Side-chain changes in a nanobody designed against a MarR family regulator

The starting design was a nanobody of 121 residues, modelled against a DNA-binding MarR family transcriptional regulator from Pseudorhizobium flavum. All structures and binding effects described here were computed, not measured in a laboratory.

Target sequence: MPDDVRISGPVMLVLSALGATRNGICGNEILLTTGLDSGSLDPVLTQLERDGWVESDWEDIDPSELERPKRRLYALSDLGRSKTEQLLANLFQFAG

Starting design: QVQLVESGGGLVQAGGSLRLSCAASGFTSRIVLTWWYRQAPGKEREWVAAILIPNGETWYADSVKGRFTISRDNAKNTVYLQMNSLKPEDTAVYYCNVNTLSRSRRLELYWGQGTQVTVSA

This is the structural model for those sequences.
């Protein structure tokens, strides 16, 4: 798909972090895994969500006993996971 | 058993150079992406540099552009970080991360134990 996500270092780091998990992870976990700062992460997540590669939703936690705010969890969509895997497989095809 | 071993850290004076290595062994999946991040005591992690293993494309954080170079030796399954013009603020534990793609197309993430770099004034 020629109009898919533009590949850059920050994009690849985010795809790597999200691709390595099956459950959603919060933005802080992405920062910790990748080492990106929030100024670099936020535009990547916004673009990936706009293009349908990433989905996000609030934690489904019981508010009655928790004394913390809900966190926004991010995950690769089915499309994003398939596209990421295809991108990586194609790189190996051309490189070797 | 899968292992990532960082090495090459040490004590160096400001303006000096070090070369870090991230040696991967025991992997059956293809390594796709390797990157370095660093963490100083009491500070948050900071991404440093990344290399896309199949084609060799590289990216750098602004704080290290022009001073650090990431490279690969695919025959040795090793990635290097050449650090020149070191400054005291480069003092940190440096970690490498590896992202792999298995034959079942599963992405996996691995990281090493880190290597200490100390830059004295």
């Amino acid at each position: 798909m020629p109009d898919d996500v533009r590949i850059s270092g920050p994009v690849m780091l985010v795809l790597s972090a999200l691709g390595a998990t099956r459950n959603g992870i919060c933005g802080n976990e992405i920062l910790l895994t990748t080492g990106l700062d929030s100024g670099s992460l936020d535009p990547v997540l916004t673009q990936l969500e706009r293009d349908g590669w990433v989905e996000s939703d609030w934690e489904d936690i019981d508010p009655s006993e928790l004394e913390r705010p809900k966190r926004r969890l991010y995950a690769l969509s089915d499309l994003g996971r398939s596209k990421t895997e295809q991108l990586l497989a194609n790189l190996f095809q051309f490189a070797g | 058993q899968v292992q990532l071993v960082e090495s090459g850290g040490g004590l160096v004076q400001a303006g000096g150079s070090l070369r870090l290595s991230c040696a991967a062994s025991g992997f059956t999946s293809r390594i796709v992406l390797t990157w370095w991040y660093r963490q100083a005591p009491g500070k948050e992690r900071e991404w440093v540099a990344a290399i896309l293993i199949p084609n060799g494309e590289t990216w750098y954080a602004d704080s290290v552009k022009g001073r650090f170079t990431i490279s690969r030796d695919n025959a040795k399954n090793t990635v290097y970080l050449q650090m020149n013009s070191l400054k005291p603020e480069d003092t940190a534990v440096y970690y490498c991360n590896v992202n792999t793609l298995s034959r079942s197309r599963r992405l996996e993430l691995y990281w090493g134990q880190g290597t200490q770099v100390t830059v004295s004034a």

Residues are numbered sequentially along each chain, not by an antibody scheme. All three binding loops reached the target's C-terminal helix. Arg30 and Val32 of CDR1, Leu52 and Pro54 of CDR2, and Leu101 and Leu107 of CDR3 gathered around its hydrophobic Leu88, Leu91 and Phe92, while binder Arg105 lay against its Glu85.

A helix near the target's N-terminus met binder Leu33, Trp35, Trp59 and Asn99. From the framework, Arg45 formed a hydrogen bond to the backbone of target Leu32, and Trp47 covered target Leu13 and Leu36 while bonding backbone to backbone with target Gly35. Each round altered the best design so far, called the working design.

In round 1, the model suggested that Val32Ala hindered recognition of the target. The smaller CDR1 side chain still touched target Leu88 and Phe92, but the framework contacts shifted. Although some new ones formed, binder Arg45 and Trp47 lost their hydrogen bonds to the target backbone. Trimming the valine may have changed how this version of the binder was seated, and the change was dropped.

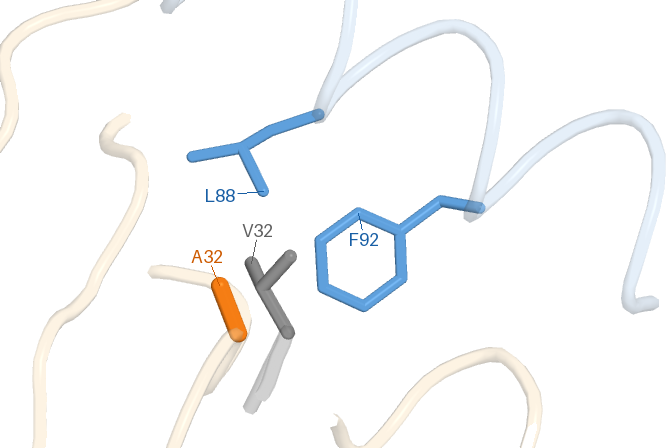
Val32Ala beside target Leu88 and Phe92, with the old side chain in gray, the new one in orange and target residues in blue. Here and below, any dashes link polar atoms that lie close in one sampled model; the text follows the consensus of the predictions, so the two can differ.

Leu101Met, applied in round 2, yielded a binder predicted to be tighter. In CDR3, leucine had rested against target Leu88. Methionine kept that contact and extended to Ala89, while binder Trp59 picked up target Ile7. A flexible, unbranched side chain may have fitted the helix surface more easily than leucine. Met101 entered the working design.

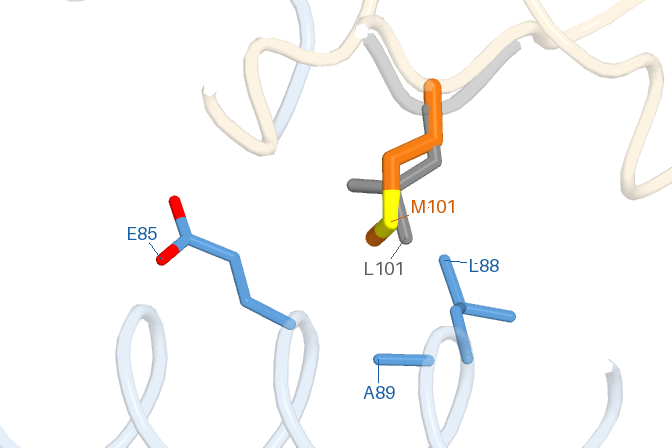
Leu101Met with target Glu85, Leu88 and Ala89.

Round 3 concerned Asn99Trp, and predicted binding improved. The CDR3 asparagine had formed a hydrogen bond with target Ser16. Tryptophan gave up the bond but stayed against the serine and also reached Leu15, Thr84 and Leu88, spanning the two helices. Nearby, binder Leu109 gained target Ser16, and binder Leu107 let go of target Leu88. Burying nonpolar surface here probably outweighed the lost hydrogen bond, and Trp99 was carried forward.

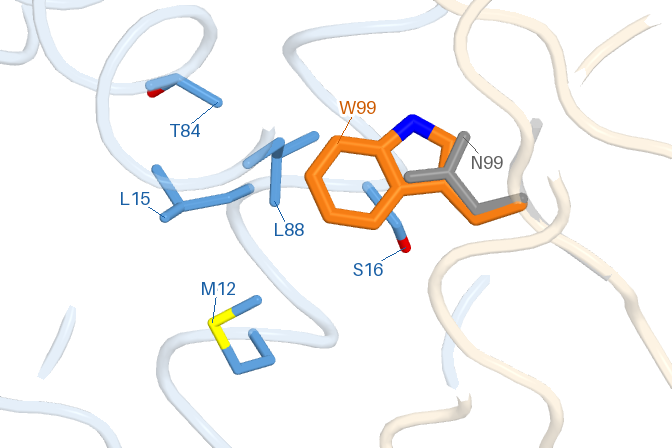
Asn99Trp among target Met12, Leu15, Ser16, Thr84 and Leu88.

For Trp35Ser, in round 4, the model returned severely impaired binding. In the working design, Trp35 lay against target Leu13, Ser16 and Thr34 and formed a hydrogen bond to the Thr34 backbone. Serine only grazed Leu13. Binder Tyr37 made its own bond to that backbone, but this apparently could not make up for removing a large ring from the interface. Trp35 stayed.

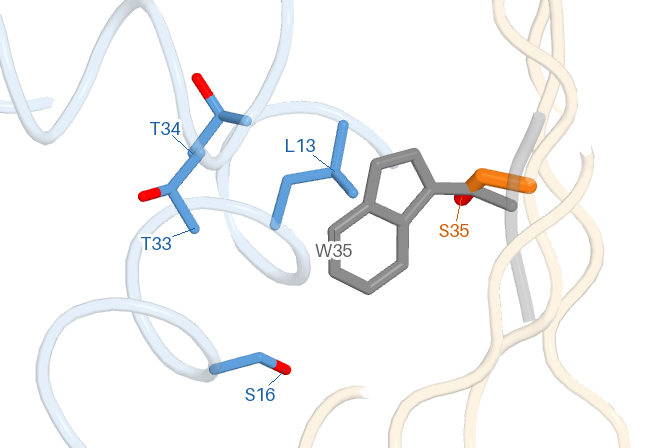
Trp35Ser with target Leu13, Ser16, Thr33 and Thr34.

In round 5, the Leu107Asn+Glu108Leu+Leu109Val variant was predicted to perform far worse against the target than the working design. In this stretch of CDR3, Leu107 had covered target Gly19, and Leu109 had covered Ser16 and Ala20, while Glu108 was hardly engaged. The replacements made only glancing contact, Asn107 with target Ala20 and the other two with Thr33. The small residues of this helix face may need side chains with enough reach to cover them, although no single change could be blamed. All three were discarded.

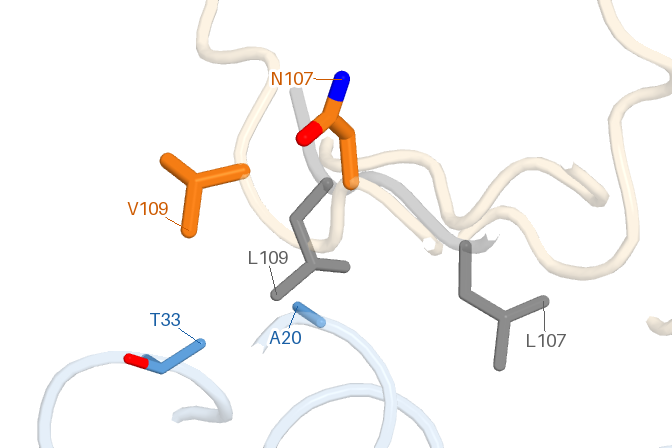
Leu107Asn+Leu109Val near target Ala20 and Thr33, with the old binder overlaid on the new pose.

With Leu109Tyr, in round 6, the binder's predicted hold on the target loosened greatly. Leucine had fitted against target Ser16 and Ala20, but the tyrosine variant could not be placed reliably, so its contacts were unknown. A long, rigid ring may have been too much for the space. Leu109 was retained.

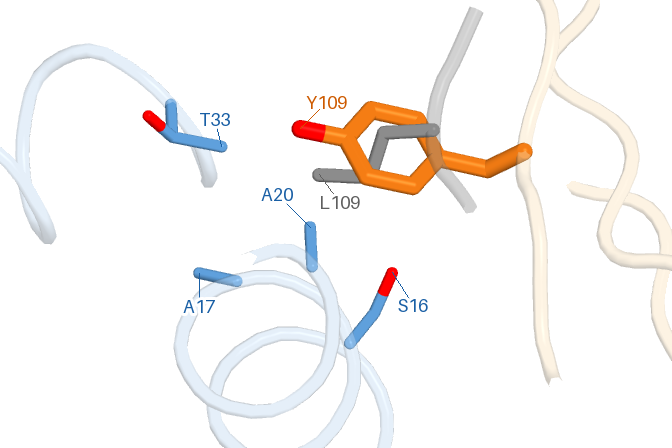
Leu109Tyr with target Ser16, Ala17, Ala20 and Thr33.

In round 7, the model suggested that Met101Glu had little effect on recognition. Methionine by then touched target Leu88, Ala89 and Phe92, whereas glutamate kept only Leu88, and binder Arg105 lost its contact with target Glu85. Methionine's wider reach therefore seemed dispensable. Both side chains lack leucine's branch at the gamma carbon, so shape may have mattered more here than hydrophobicity. The working design kept Met101.

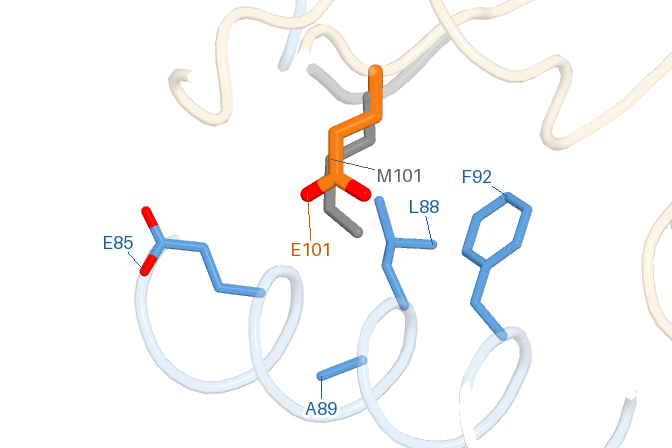
Met101Glu beside target Glu85, Leu88, Ala89 and Phe92.

Arg30Lys, applied in round 8, yielded a binder predicted to be about equivalent to the working design. Either CDR1 residue leaned on target Phe92, and no other contact changed. Both have a long aliphatic stem and a positive tip, which plausibly served equally well beside an aromatic ring. Arg30 remained.

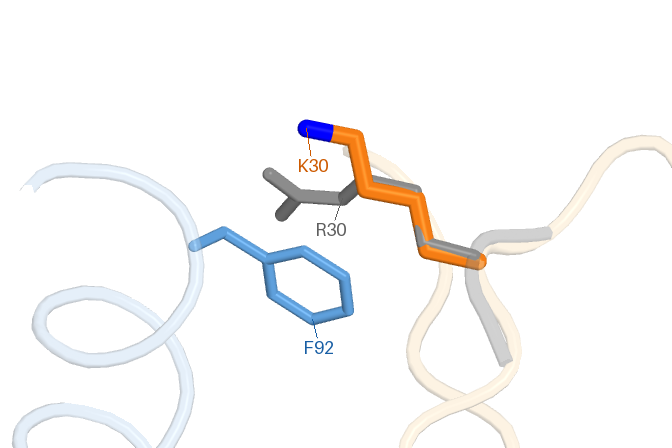
Arg30Lys beside target Phe92.

Round 9 concerned Val32Ala+Trp99Phe+Glu108Asp, and computed binding improved. Ala32 preserved the contacts with target Leu88 and Phe92. Phe99 held Ser16 and Leu88 but no longer reached Leu15 or Thr84, and Asp108, like the glutamate before it, merely brushed Ala20. Binder Met101 and Leu107 both gained target Glu85, while binder Leu109 lost target Ser16.

The smaller side chains may have let CDR3 settle differently against the C-terminal helix, but the gain could not be assigned to any one of them. Val32Ala had been unfavorable alone in the starting design, so either its effect depended on its neighbors or the other changes outweighed it. All three entered the working design.

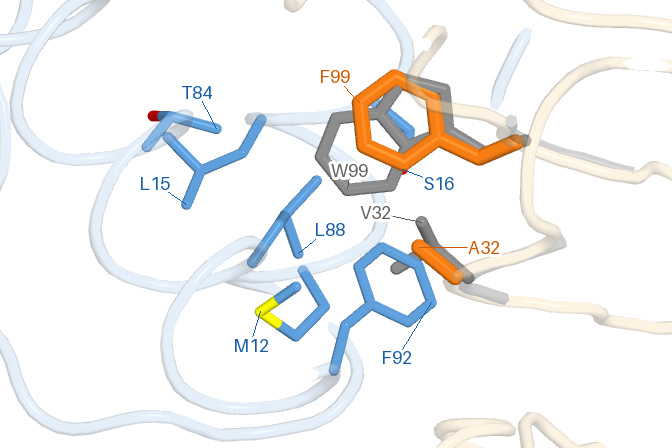
Val32Ala+Trp99Phe with target Met12, Leu15, Ser16, Thr84, Leu88 and Phe92.

For Leu52Arg, in round 10, the model returned impaired binding. The CDR2 arginine kept leucine's contact with target Leu91 and added a hydrogen bond to the backbone of Ile7. However, binder Leu33, Trp35 and Trp59 lost their packing against target Leu13, Thr34 and Ile7, respectively. Accommodating a long, charged side chain in hydrophobic surroundings probably cost more than the new bond supplied, and Leu52 stayed.

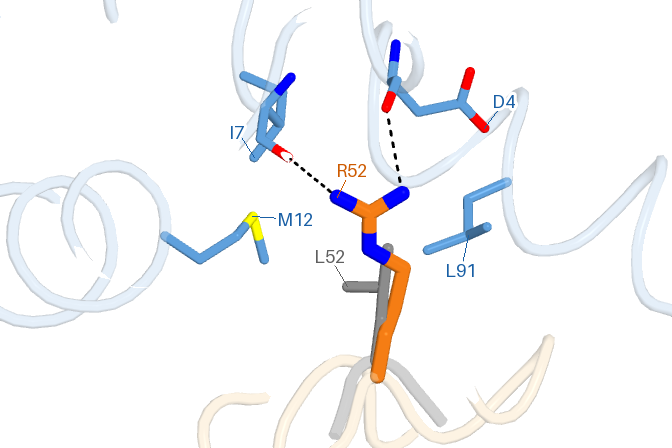
Leu52Arg with target Asp4, Ile7, Met12 and Leu91.

In round 11, the Arg30Lys variant of the updated working design was predicted to perform on par with it. Lysine again took arginine's place against target Phe92, and binder Leu109 regained target Ser16. The two basic residues thus appeared interchangeable in both backgrounds, and Arg30 was kept.

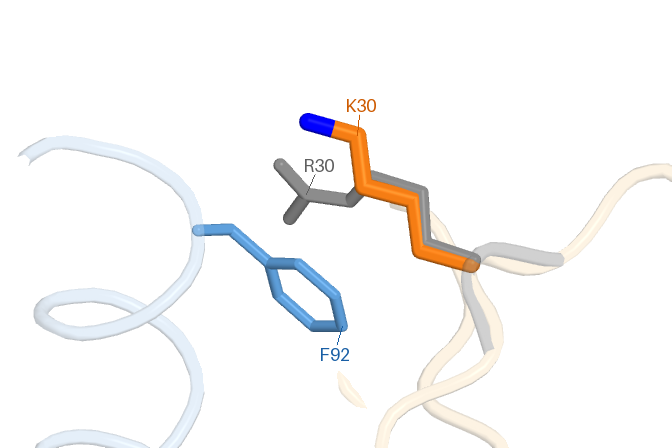
Arg30Lys next to target Phe92.

With Leu107Phe, in round 12, the modelled hold on the target was essentially unchanged. The ring maintained leucine's contacts with target Gly19 and Glu85 and added Thr84. There seemed to be room for a larger hydrophobic residue, but the extra contact brought no clear benefit, and the change was not adopted.

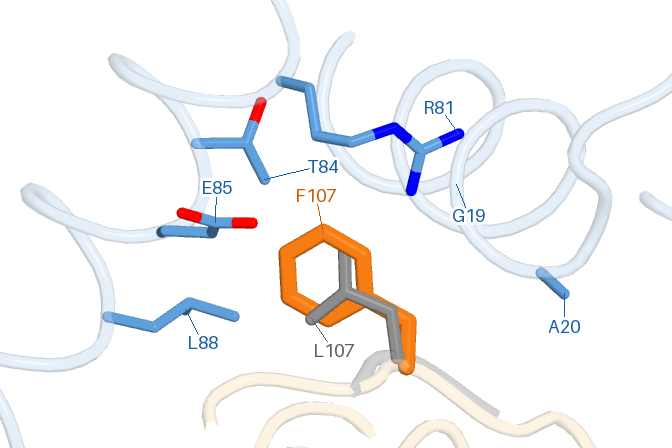
Leu107Phe among target Gly19, Ala20, Arg81, Thr84, Glu85 and Leu88.

In round 13, the model suggested that Ile31Leu left recognition much as it was. Both isomers sat in CDR1 at the fringe of the interface, scarcely reaching target Phe92. Binder Leu33 lost its contact with target Leu13 without evident cost. Ile31 remained.

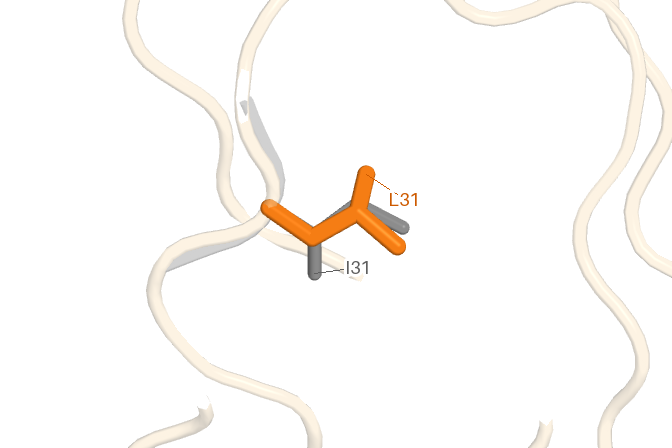
Ile31Leu, with no target residue close enough to be drawn.

Ile31Phe, applied in round 14, yielded a binder predicted to be looser. Phenylalanine was no more engaged with target Phe92 than isoleucine had been, and the differences lay elsewhere. Binder Arg30 gained a hydrogen bond to the Phe92 backbone and binder Phe99 reached target Leu15 and Thr84, but binder Trp35, Pro54 and Arg105 lost packing against target Thr34, Phe92 and Glu85, respectively. These mixed shifts did not clearly explain the result, though the ring may have disturbed the loop where leucine had not. The change was dropped.

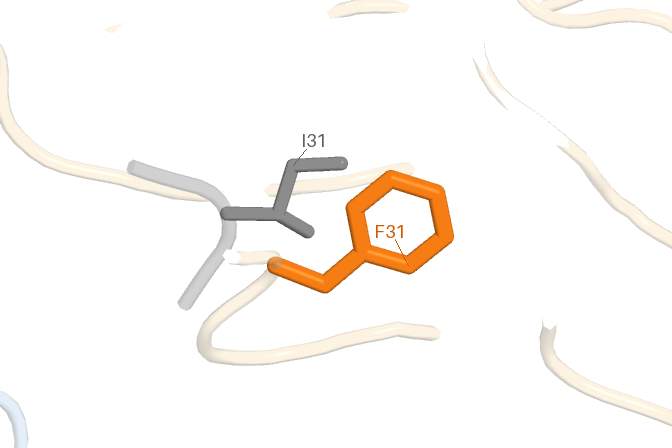
Ile31Phe, with no target residue near enough to appear.

Round 15 concerned Phe99Leu, and predicted binding held. Leucine stayed against target Ser16 but fell short of Leu88. Binder Leu109 gained target Ser16, while binder Leu33 and Leu107 lost target Leu13 and Glu85, respectively. Taken with the earlier changes at position 99, this suggested that nonpolar character mattered more than an aromatic ring or the widest reach. The working design kept Phe99.

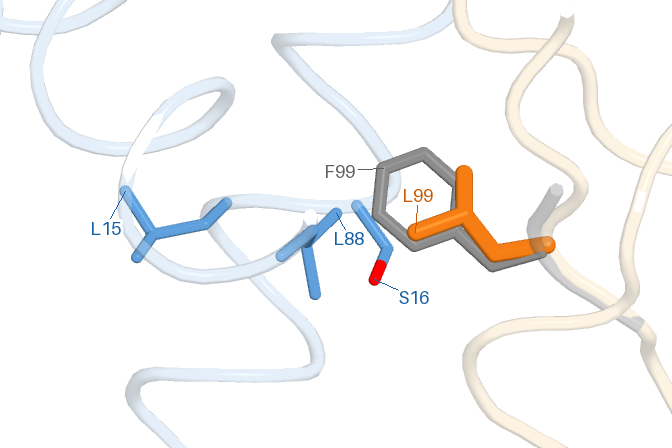
Phe99Leu with target Leu15, Ser16 and Leu88.

For Asn97Ala, in round 16, the model returned essentially unaltered binding. At the base of CDR3, asparagine had only skimmed target Thr33, and alanine made no consistent contact. Binder Trp35 lost both its packing and its hydrogen bond with target Thr34, which implied that its value lay more in covering Leu13 and Ser16. Asn97 was retained.

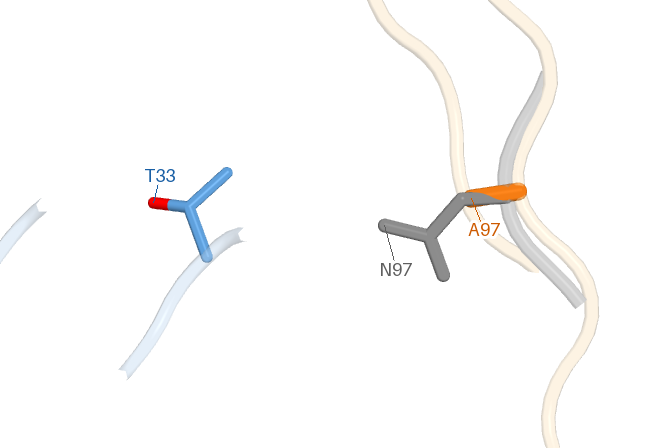
Asn97Ala near target Thr33.

The best design overall was the one formed in round 9. It differed from the start by Val32Ala+Asn99Phe+Leu101Met+Glu108Asp, was predicted to bind far better, and had a confidently modelled interface.

Final design: QVQLVESGGGLVQAGGSLRLSCAASGFTSRIALTWWYRQAPGKEREWVAAILIPNGETWYADSVKGRFTISRDNAKNTVYLQMNSLKPEDTAVYYCNVFTMSRSRRLDLYWGQGTQVTVSA

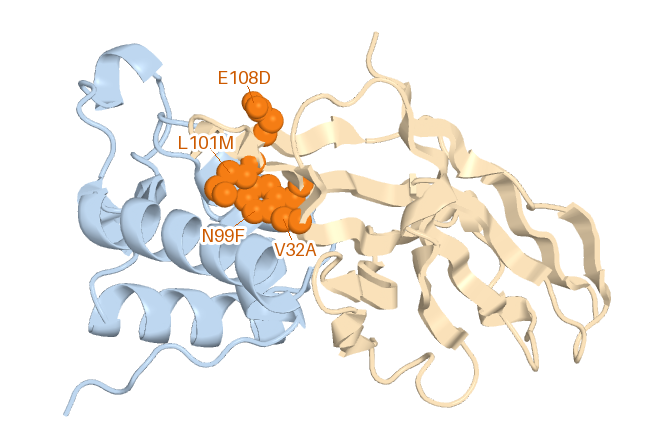
The whole final complex, with the target in pale blue, the binder in pale orange and the side chains that differ from the start as orange spheres.

For this target, the predictions favored a largely hydrophobic surface laid across two helices. On the N-terminal helix, they favored binder Trp35 over target Leu13 and Ser16, a nonpolar residue at binder position 99, where phenylalanine and leucine served alike, and leucine at 109. Binder position 107 bridged the helices with either leucine or phenylalanine. On the C-terminal helix, they favored binder Leu52 against target Leu91 and a flexible side chain at 101, methionine or even glutamate, against target Leu88. Arginine or lysine at 30 suited target Phe92, while alanine at 32 was supported only in combination with other changes. Binder Leu33, Arg45, Trp47, Pro54, Trp59 and Arg105 also carried the interface but were never varied.

The predictions disfavored shrinking binder Trp35 to serine, placing arginine at 52, introducing tyrosine at 109 or phenylalanine at 31, and making the combined change Leu107Asn+Glu108Leu+Leu109Val. An added contact or hydrogen bond was no assurance of better predicted binding, particularly when existing packing was lost in exchange.